# Fitting an antibody to the charged and aromatic surface of a DUF559 domain

A surface that mixes charged side chains with aromatic and aliphatic ones poses a double problem. A binder must cover the nonpolar patches while giving partners to the polar groups it takes out of water. The site considered here, on a DUF559 domain-containing protein from Candidatus Taylorbacteria, is such a surface.

Target: MHSRLPYNKKLTQRARAMRTVSTLSEVLLWNQLKKKKLNGLQFYRQFPIHNYIVDFYCKEIKLAIEIDGAIHQTTRKEDTFRQREIESLGVSFLRFRTSEVEKDIGSVLIRIKNFSS

Starting antibody Fv: VH: EVQLQQSGPELVKPGASVKISCKASGYTFTDYVMNWVKQSHGKSLEWIGDIAPRNGFASYNQKFKARATLTVDKSSSTAYMELRSLTSEDSAVYYCVKDKDKDEGGGAMEVWGTGTTVTVSS VL: DIVMTQSPASLAVSLGQRATISCRASKSLILEGNNFLHWYQQKPGQPPKLLIYLASKLNSGVPVRFSGSGSGTDFTLNIHPVEEEDVATYYCQHSYGIIHTFGSGTKLEIK

Co-folded model of the target and the binder:
């Protein structure tokens, strides 16, 4: 994790937003999706949809993928609203728990493949 | 060679609908997103929406969402755009446009169709 | 919604000189180190043609006198040297997210 400060004599350096710590499950899944390793499909990480960021997105099949982590700051109602907003833009969702990705990534990949049929 | 051949000009009355076809050749139709773009005479380009031919899922610019429908026929490699409840402001040239390479295009619109002129007259 | 502001609206340039066209986005277009900004050329009576993708990458078959630069919110298309066949309208377009938007266009003429 890295934090940084804007600086100038008053304001000489632009502020720089530094963030994003990838979870283990995000890293594990990305290693299977990157470089079109899954059926030649192009995935993007941390993809912006509306006012939200999804963990992974594939444009060719309009599929967003979310990994639901142990640290969850949103309510169930907020999650449902977010998902419906994103789906209203023509995007489908697959959700996986971190345990599924970490302990049974084979079945996760099968579900993604089946969606892309 | 990649080609997108569009249907011919349309002259229609206000309130009517139009359905424009876009026949693709020279590439694997289901591998690339198809965009639709409007260009009013002497004016800027407007993105109407796009469709993933593999599964038929479509996304729309909110301006067009209530009146536009994008579809595909995979067996004929043809994309369609239907626009309903036409007004004179819908008089324009409409293009279908193939996305660039799956991994390097980033949503760039690589190959443009021949264009279809729609004229809405009272 | 991301607003694309393109300037100037029109530009007259002598043959052999440099044309510079600007595009500004209301929000950064960077995703994982790439700028999701593209440039198109539209000659009179023709469909648009992709020139530059991802801010700076030259599309196949496009002359090297076209170049793109910029990052984040501010982007530039340069044409040097300008030739007769460059008479056209030029558009920027972002593909950041699901919804895409074009700039209003810049008409280039030879002086």
């Amino acid at each position: 994790m890295h934090s940084r400060l804007p600086y100038n004599k008053k304001l000489t350096q632009r502020a720089r937003a530094m963030r994003t710590v990838s979870t283990l499950s995000e890293v594990l899944l990305w290693n299977q999706l990157k470089k079109k390793k899954l059926n030649g499909l192009q995935f993007y990480r941390q993809f912006p949809i509306h006012n939200y960021i999804v963990d992974f997105y594939c444009k060719e099949i309009k599929l967003a993928i979310e990994i639901d982590g142990a640290i969850h700051q949103t309510t169930r109602k907020e999650d449902t609203f977010r998902q419906r907003e994103i789906e209203s833009l023509g995007v489908s969702f697959l959700r996986f728990r971190t345990s599924e990705v970490e302990k049974d990534i084979g079945s996760v990949l099968i579900r993604i493949k089946n969606f892309s049929s | 060679e990649v080609q997108l051949q569009q249907s011919g000009p349309e002259l229609v009355k206000p309130g009517a609908s139009v359905k424009i076809s876009c026949k693709a050749s020279g590439y694997t139709f289901t591998d690339y997103v198809m965009n639709w773009v409007k260009q009013s005479h002497g004016k800027s380009l407007e993105w109407i929406g796009d469709i993933a031919p593999r599964n038929g899922f479509a996304s729309y610019n909110q301006k067009f969402k209530a009146r536009a429908t994008l579809t595909v026929d995979k067996s004929s490699s043809t994309a369609y755009m239907e626009l309903r409840s036409l007004t004179s402001e819908d008089s324009a040239v409409y293009y279908c446009v193939k996305d660039k390479d799956k991994d390097e295009g980033g949503g760039a619109m690589e190959v443009w169709g021949t264009g279809t002129t729609v004229t809405v007259s009272s | 919604d991301i607003v694309m502001t393109q300037s100037p609206a029109s530009l007259a340039v002598s043959l052999g000189q440099r044309a510079t066209i600007s595009c500004r986005a209301s929000k950064s277009l960077i995703l994982e180190g790439n700028n999701f900004l593209h440039w198109y050329q539209q000659k009179p009576g023709q469909p648009p043609k992709l020139l530059i993708y991802l801010a700076s990458k030259l599309n196949s078959g496009v002359p090297v006198r076209f170049s793109g630069s910029g990052s984040g919110t501010d982007f530039t298309l340069n044409i040097h040297p300008v030739e007769e066949e460059d008479v056209a309208t030029y558009y920027c377009q972002h593909s950041y997210g699901i919804i895409h938007t074009f700039g209003s266009g810049t008409k280039l003429e030879i002086k």

Residues are numbered sequentially along each chain, and antibody residues are labelled heavy or light. Every structure, and every gain, loss or tie described here, is computed rather than measured. Each mutant is built on the best design so far, called the baseline.

## The heavy-chain loops and the light-chain contacts

The first mutant combines heavy Ser59Leu and Lys102Tyr. The serine, in CDR-H2, hydrogen-bonds to target Lys62 and the backbone of target Leu89, while the lysine, in CDR-H3, grazes target Gly40 and Glu60. Under these changes, predicted affinity falls steeply, and no reliable binding geometry emerges. Leucine cannot make the serine's hydrogen bonds, a plausible cause, though the tyrosine may contribute.

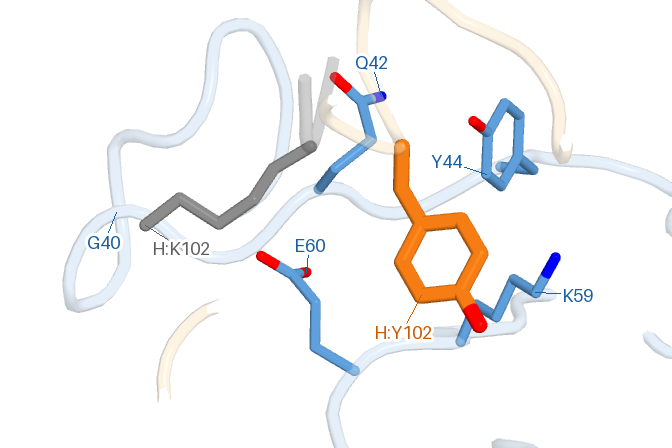
Heavy Lys102Tyr, overlaid on the baseline pose near target Gly40, Tyr44 and Glu60, with the old side chain gray, the new one orange and target residues blue. Each close-up shows one of several predicted models, with close polar atoms joined by dashes; only those that persist from model to model count as bonds in the text.

Heavy Gly106Arg alters a CDR-H3 residue that brushes target Tyr44, and its companion, light Ile99Val, alters one with no lasting contact. By the model's reckoning, this mutant binds far more weakly than the baseline. Arginine still only brushes Tyr44 and valine gains nothing, so the contacts leave the loss unexplained.

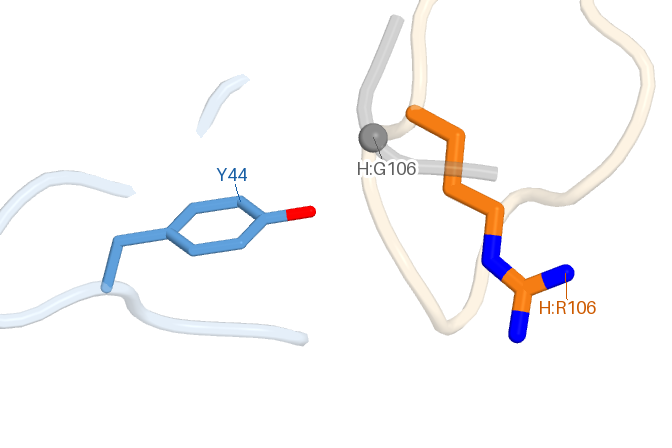
Heavy Gly106Arg beside target Tyr44.

The next mutant joins heavy Asp103Glu, at the fringe near target Lys36, to light Leu31Glu, Tyr96Phe and Ile98Asp. Light Leu31 rests on target Tyr44, Phe47 and Pro48, light Tyr96 on target Pro48, and light Ile98 on target Ile49, Tyr57 and Val91. Against this target, it is predicted to be a much poorer binder, with no dependable pose. Pressing carboxylates onto nonpolar surface is probably costly, because they shed water without finding partners.

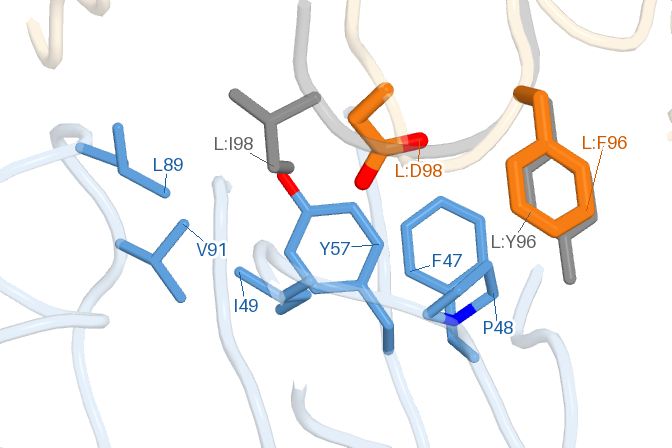
Light Ile98Asp and Tyr96Phe, overlaid on the baseline pose near target Pro48, Ile49, Tyr57 and Val91.

Heavy Ser59Val and light Leu31Gly revisit the serine bonded to target Lys62 and the leucine covering target Phe47 and Pro48. In the model, this looks like a far worse binder, and its placement is uncertain. Valine lacks the hydroxyl and glycine leaves nothing to pack, so either could be responsible.

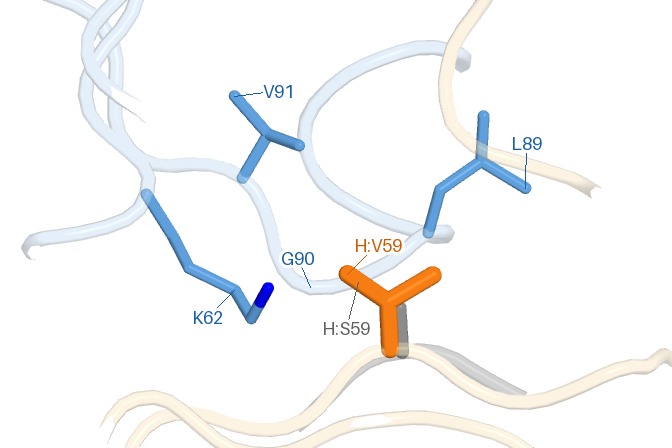
Heavy Ser59Val near target Lys62, Leu89, Gly90 and Val91.

Heavy Ile51Val, Phe57Thr and Ser59Ile arrive with light Ile99Leu. The heavy residues all meet target Lys62: Ile51 faintly, Ser59 by its hydrogen bond, and Phe57 by packing that extends to target Ser92 and Phe115. Light Ile99 makes no steady contact. Computed affinity drops sharply, and the complex cannot be placed with confidence. Loss of the hydroxyl at heavy 59 is again a suspect, alongside the missing ring.

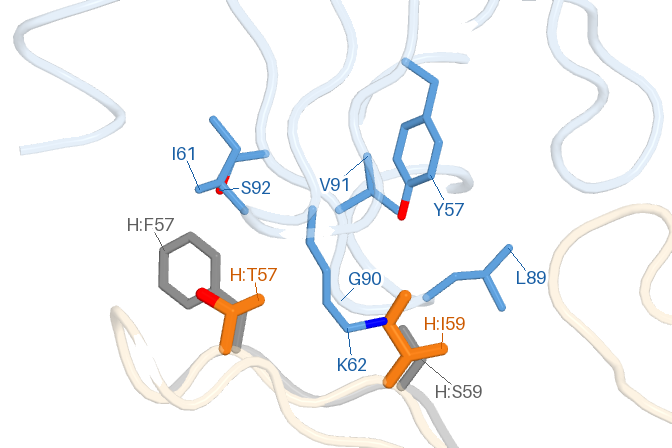
Heavy Phe57Thr and Ser59Ile, overlaid on the baseline pose near target Lys62, Leu89 and Ser92.

Another mutant carries heavy Ile51Asp, Ala52Trp and Gly106His with light Leu31Glu. Heavy Ala52 sits against target Lys62, heavy Ile51 and Gly106 skim target Lys62 and Tyr44 respectively, and light Leu31 covers the aromatic patch. The model rates it far weaker and finds no trustworthy pose. Tryptophan may crowd a space suited to alanine, and glutamate again faces nonpolar surface, but the effects cannot be separated.

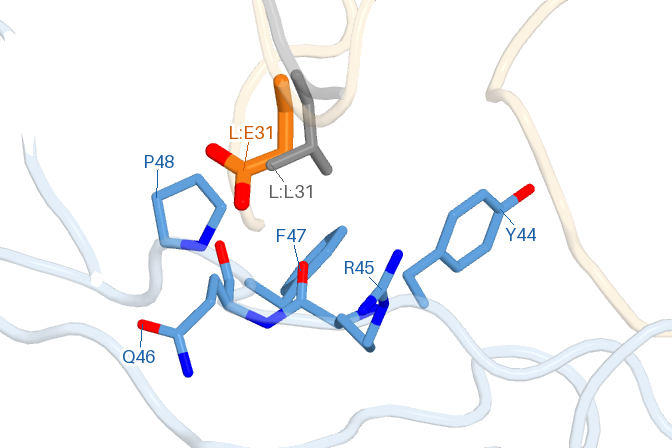
Light Leu31Glu, overlaid on the baseline pose near target Tyr44, Phe47 and Pro48.

## Around target Tyr44, Lys59 and Lys62

Heavy Lys102His and Gly107Phe both fall in CDR-H3, where the lysine grazes target Gly40 and Glu60 and the glycine grazes target Lys59. This mutant is predicted to bind the target better, and it becomes the baseline. Heavy His102 packs against target Gln42 and Glu60 and makes a backbone hydrogen bond to target Tyr44. Heavy Phe107 lies against target Tyr44, Phe47 and Lys59. Elsewhere, heavy Asn55 gains packing on target Ile61, while light Glu32 loses its packing on target Arg45 but keeps the salt bridge. The rings probably help by filling loosely covered space, though neither is tested alone.

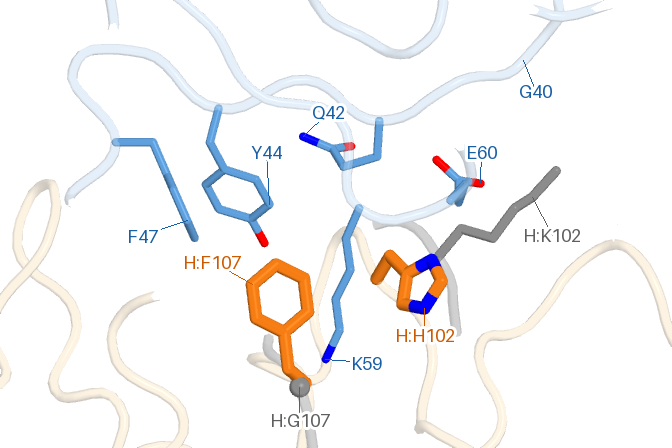
Heavy Lys102His and Gly107Phe among target Gln42, Tyr44, Phe47, Lys59 and Glu60.

Heavy Asp50Lys replaces an acid now paired with target Lys59 and Lys62, while heavy Ser59Asp replaces the neighboring hydrogen-bonding serine. The mutant looks much weaker in the prediction, with no credible pose. Placing a lysine beside the target's lysines likely turns attraction into repulsion, which the new aspartate may be unable to offset.

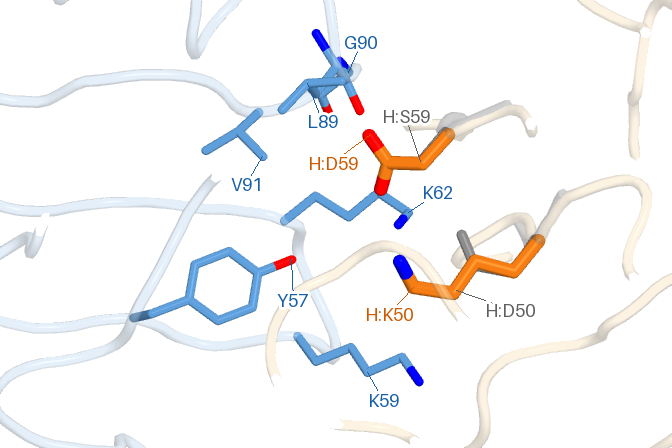
Heavy Ser59Asp and Asp50Lys, overlaid on the baseline pose near target Lys59, Lys62 and Leu89.

Light Glu32Met replaces the salt-bridge partner of target Arg45, and light Asn59Glu alters a residue without steady contact. Predicted affinity hardly moves, so the baseline stays. Light Met32 packs against target Trp30, Tyr44 and Arg45, and light His100 gains a hydrogen bond to target Lys59. These gains seem roughly to repay the lost ion pair.

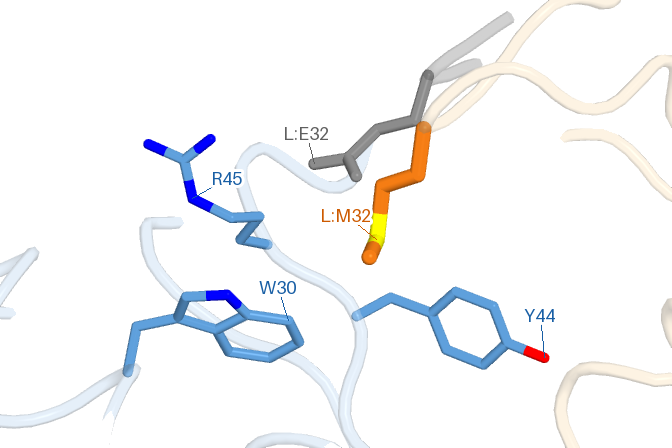
Light Glu32Met with target Trp30, Tyr44 and Arg45.

Heavy Asp31Glu and Ile51Val alter residues that lightly touch target Glu60 and Lys62, respectively. By the model's reckoning, the mutant binds about as well as the baseline, and it is not kept. Both contacts remain faint, as suits conservative changes at the margin. The valine is therefore an unlikely cause of the earlier loss in which it took part.

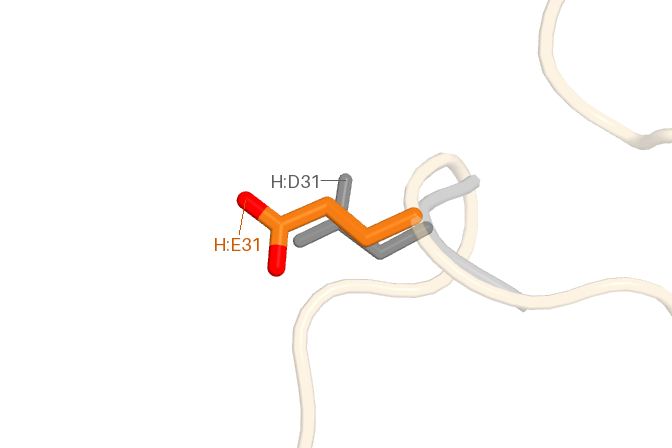
Heavy Asp31Glu, with no target residue near enough to draw.

Heavy Ala52His, Phe57Met and Asp99Leu come with light Tyr96Phe. Heavy Ala52 and Phe57 flank target Lys62, heavy Asp99 forms a salt bridge with target Lys59, and light Tyr96 rests on target Pro48. The prediction is for a far poorer binder whose pose is unresolved. Removing a lysine's charged partner and enlarging the alanine are both plausible causes.

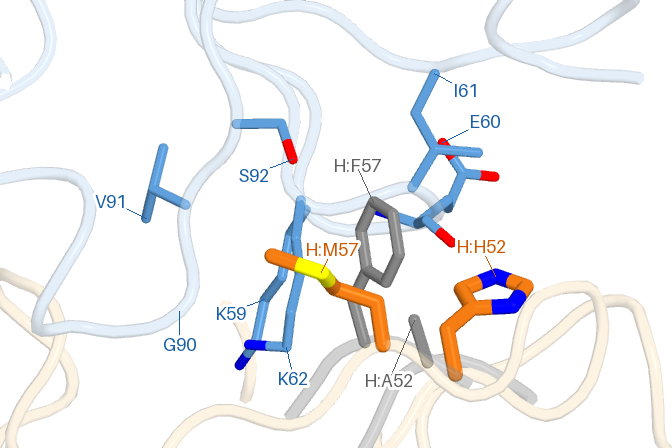
Heavy Phe57Met and Ala52His, overlaid on the baseline pose near target Ile61, Lys62 and Ser92.

## CDR-H2 and the light-chain rim

Heavy Phe57Leu replaces the ring lying on target Lys62, Ser92 and Phe115. With it come light Glu32Met, at the salt bridge to target Arg45, and light Lys57Asn and Ser95Thr, neither at a steady contact. In the model this looks like a better binder, and all four changes enter the baseline. Heavy Leu57 packs only on target Lys62, while light Met32 and His100 make the contacts seen in the earlier methionine mutant. Heavy Asn55 loses its packing on target Ile61, and heavy His102 its bond to target Tyr44. Since the earlier methionine mutant was neutral, the other changes probably contribute, but the contacts do not show how.

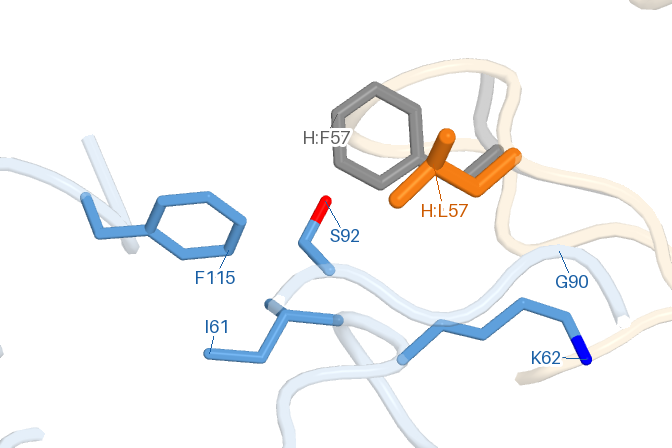
Heavy Phe57Leu near target Lys62, Ser92 and Phe115.

Heavy Phe107Tyr accompanies light Met32Glu, Asn34Asp and Ile98Leu. The phenylalanine covers target Tyr44, Phe47 and Lys59, the methionine target Trp30, Tyr44 and Arg45, and the isoleucine target Ile49 and Tyr57; the asparagine has no steady contact. Under these changes, expected affinity declines, and the baseline stands. Tyrosine keeps the ring's contacts, and leucine also reaches target Leu89 and Val91. Heavy Val33 gains packing on target Glu60, and heavy Gly106 a backbone bond to target Tyr44. Glutamate restores the salt bridge but abandons target Trp30 and Tyr44. That exchange looked neutral in reverse, so the contacts offer no clear explanation.

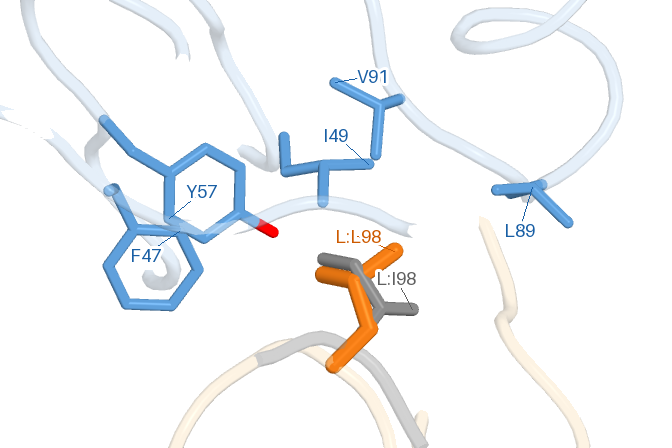
Light Ile98Leu among target Ile49, Tyr57, Leu89 and Val91.

Heavy Ala58Leu alters a residue skimming target Lys62, Leu89 and Gly90, and heavy Ser59Asn alters the serine bonded to Lys62 and the Leu89 backbone. The model judges this mutant a far weaker binder. Yet asparagine keeps both hydrogen bonds and adds packing on Lys62, while leucine still only skims the surface. Hydrogen bonding alone thus cannot explain the pattern at heavy 59. Small size may matter too, although the serine is never changed by itself.

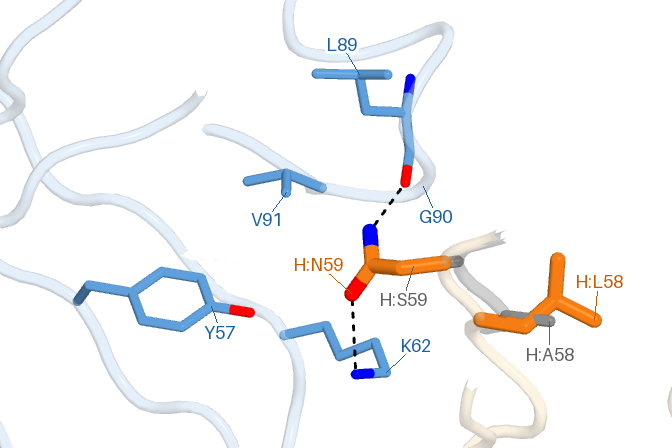
Heavy Ser59Asn and Ala58Leu near target Lys62, Leu89 and Gly90.

## What the surface asks of a binder

The best design carries heavy Phe57Leu, Lys102His and Gly107Phe with light Glu32Met, Lys57Asn and Ser95Thr. It is predicted to bind far better than the starting antibody, with a confidently modelled interface.

Final sequence: VH: EVQLQQSGPELVKPGASVKISCKASGYTFTDYVMNWVKQSHGKSLEWIGDIAPRNGLASYNQKFKARATLTVDKSSSTAYMELRSLTSEDSAVYYCVKDKDHDEGGFAMEVWGTGTTVTVSS VL: DIVMTQSPASLAVSLGQRATISCRASKSLILMGNNFLHWYQQKPGQPPKLLIYLASNLNSGVPVRFSGSGSGTDFTLNIHPVEEEDVATYYCQHTYGIIHTFGSGTKLEIK

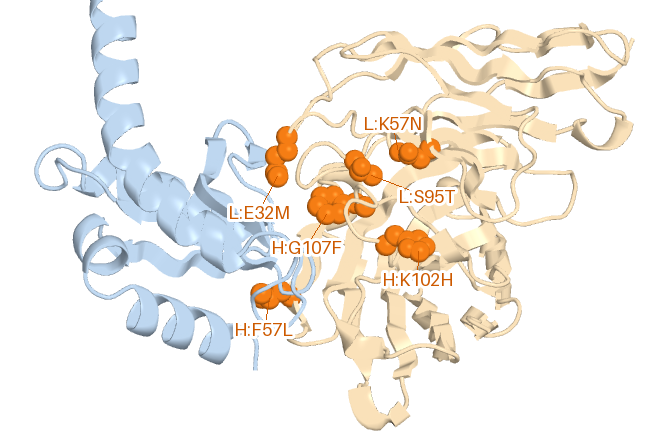
The final complex, with the target pale blue, the antibody pale orange and side chains that differ from the start shown as orange spheres.

The predictions favor acidic partners for the target's lysines: heavy Asp50 for Lys59 and Lys62, heavy Asp99 for Lys59, and heavy Asp103 for Lys36. Around target Lys62 they favor small residues, alanine at heavy 52 and serine at heavy 59, with leucine sufficient at heavy 57.

On the nonpolar face, they favor phenylalanine at heavy 107 against target Tyr44 and Phe47, introduced together with histidine at heavy 102. Light Leu31 and Tyr96 cover target Pro48, and light Ile98 covers target Ile49 and Tyr57. At light 32, methionine packing and a glutamate salt bridge both appear workable.

Although these lessons come from combined changes, the predictions argue against acids at light 31 or 98, positive charge at heavy 50, loss of the acid at heavy 99, and added bulk at heavy 52, 59 or 106.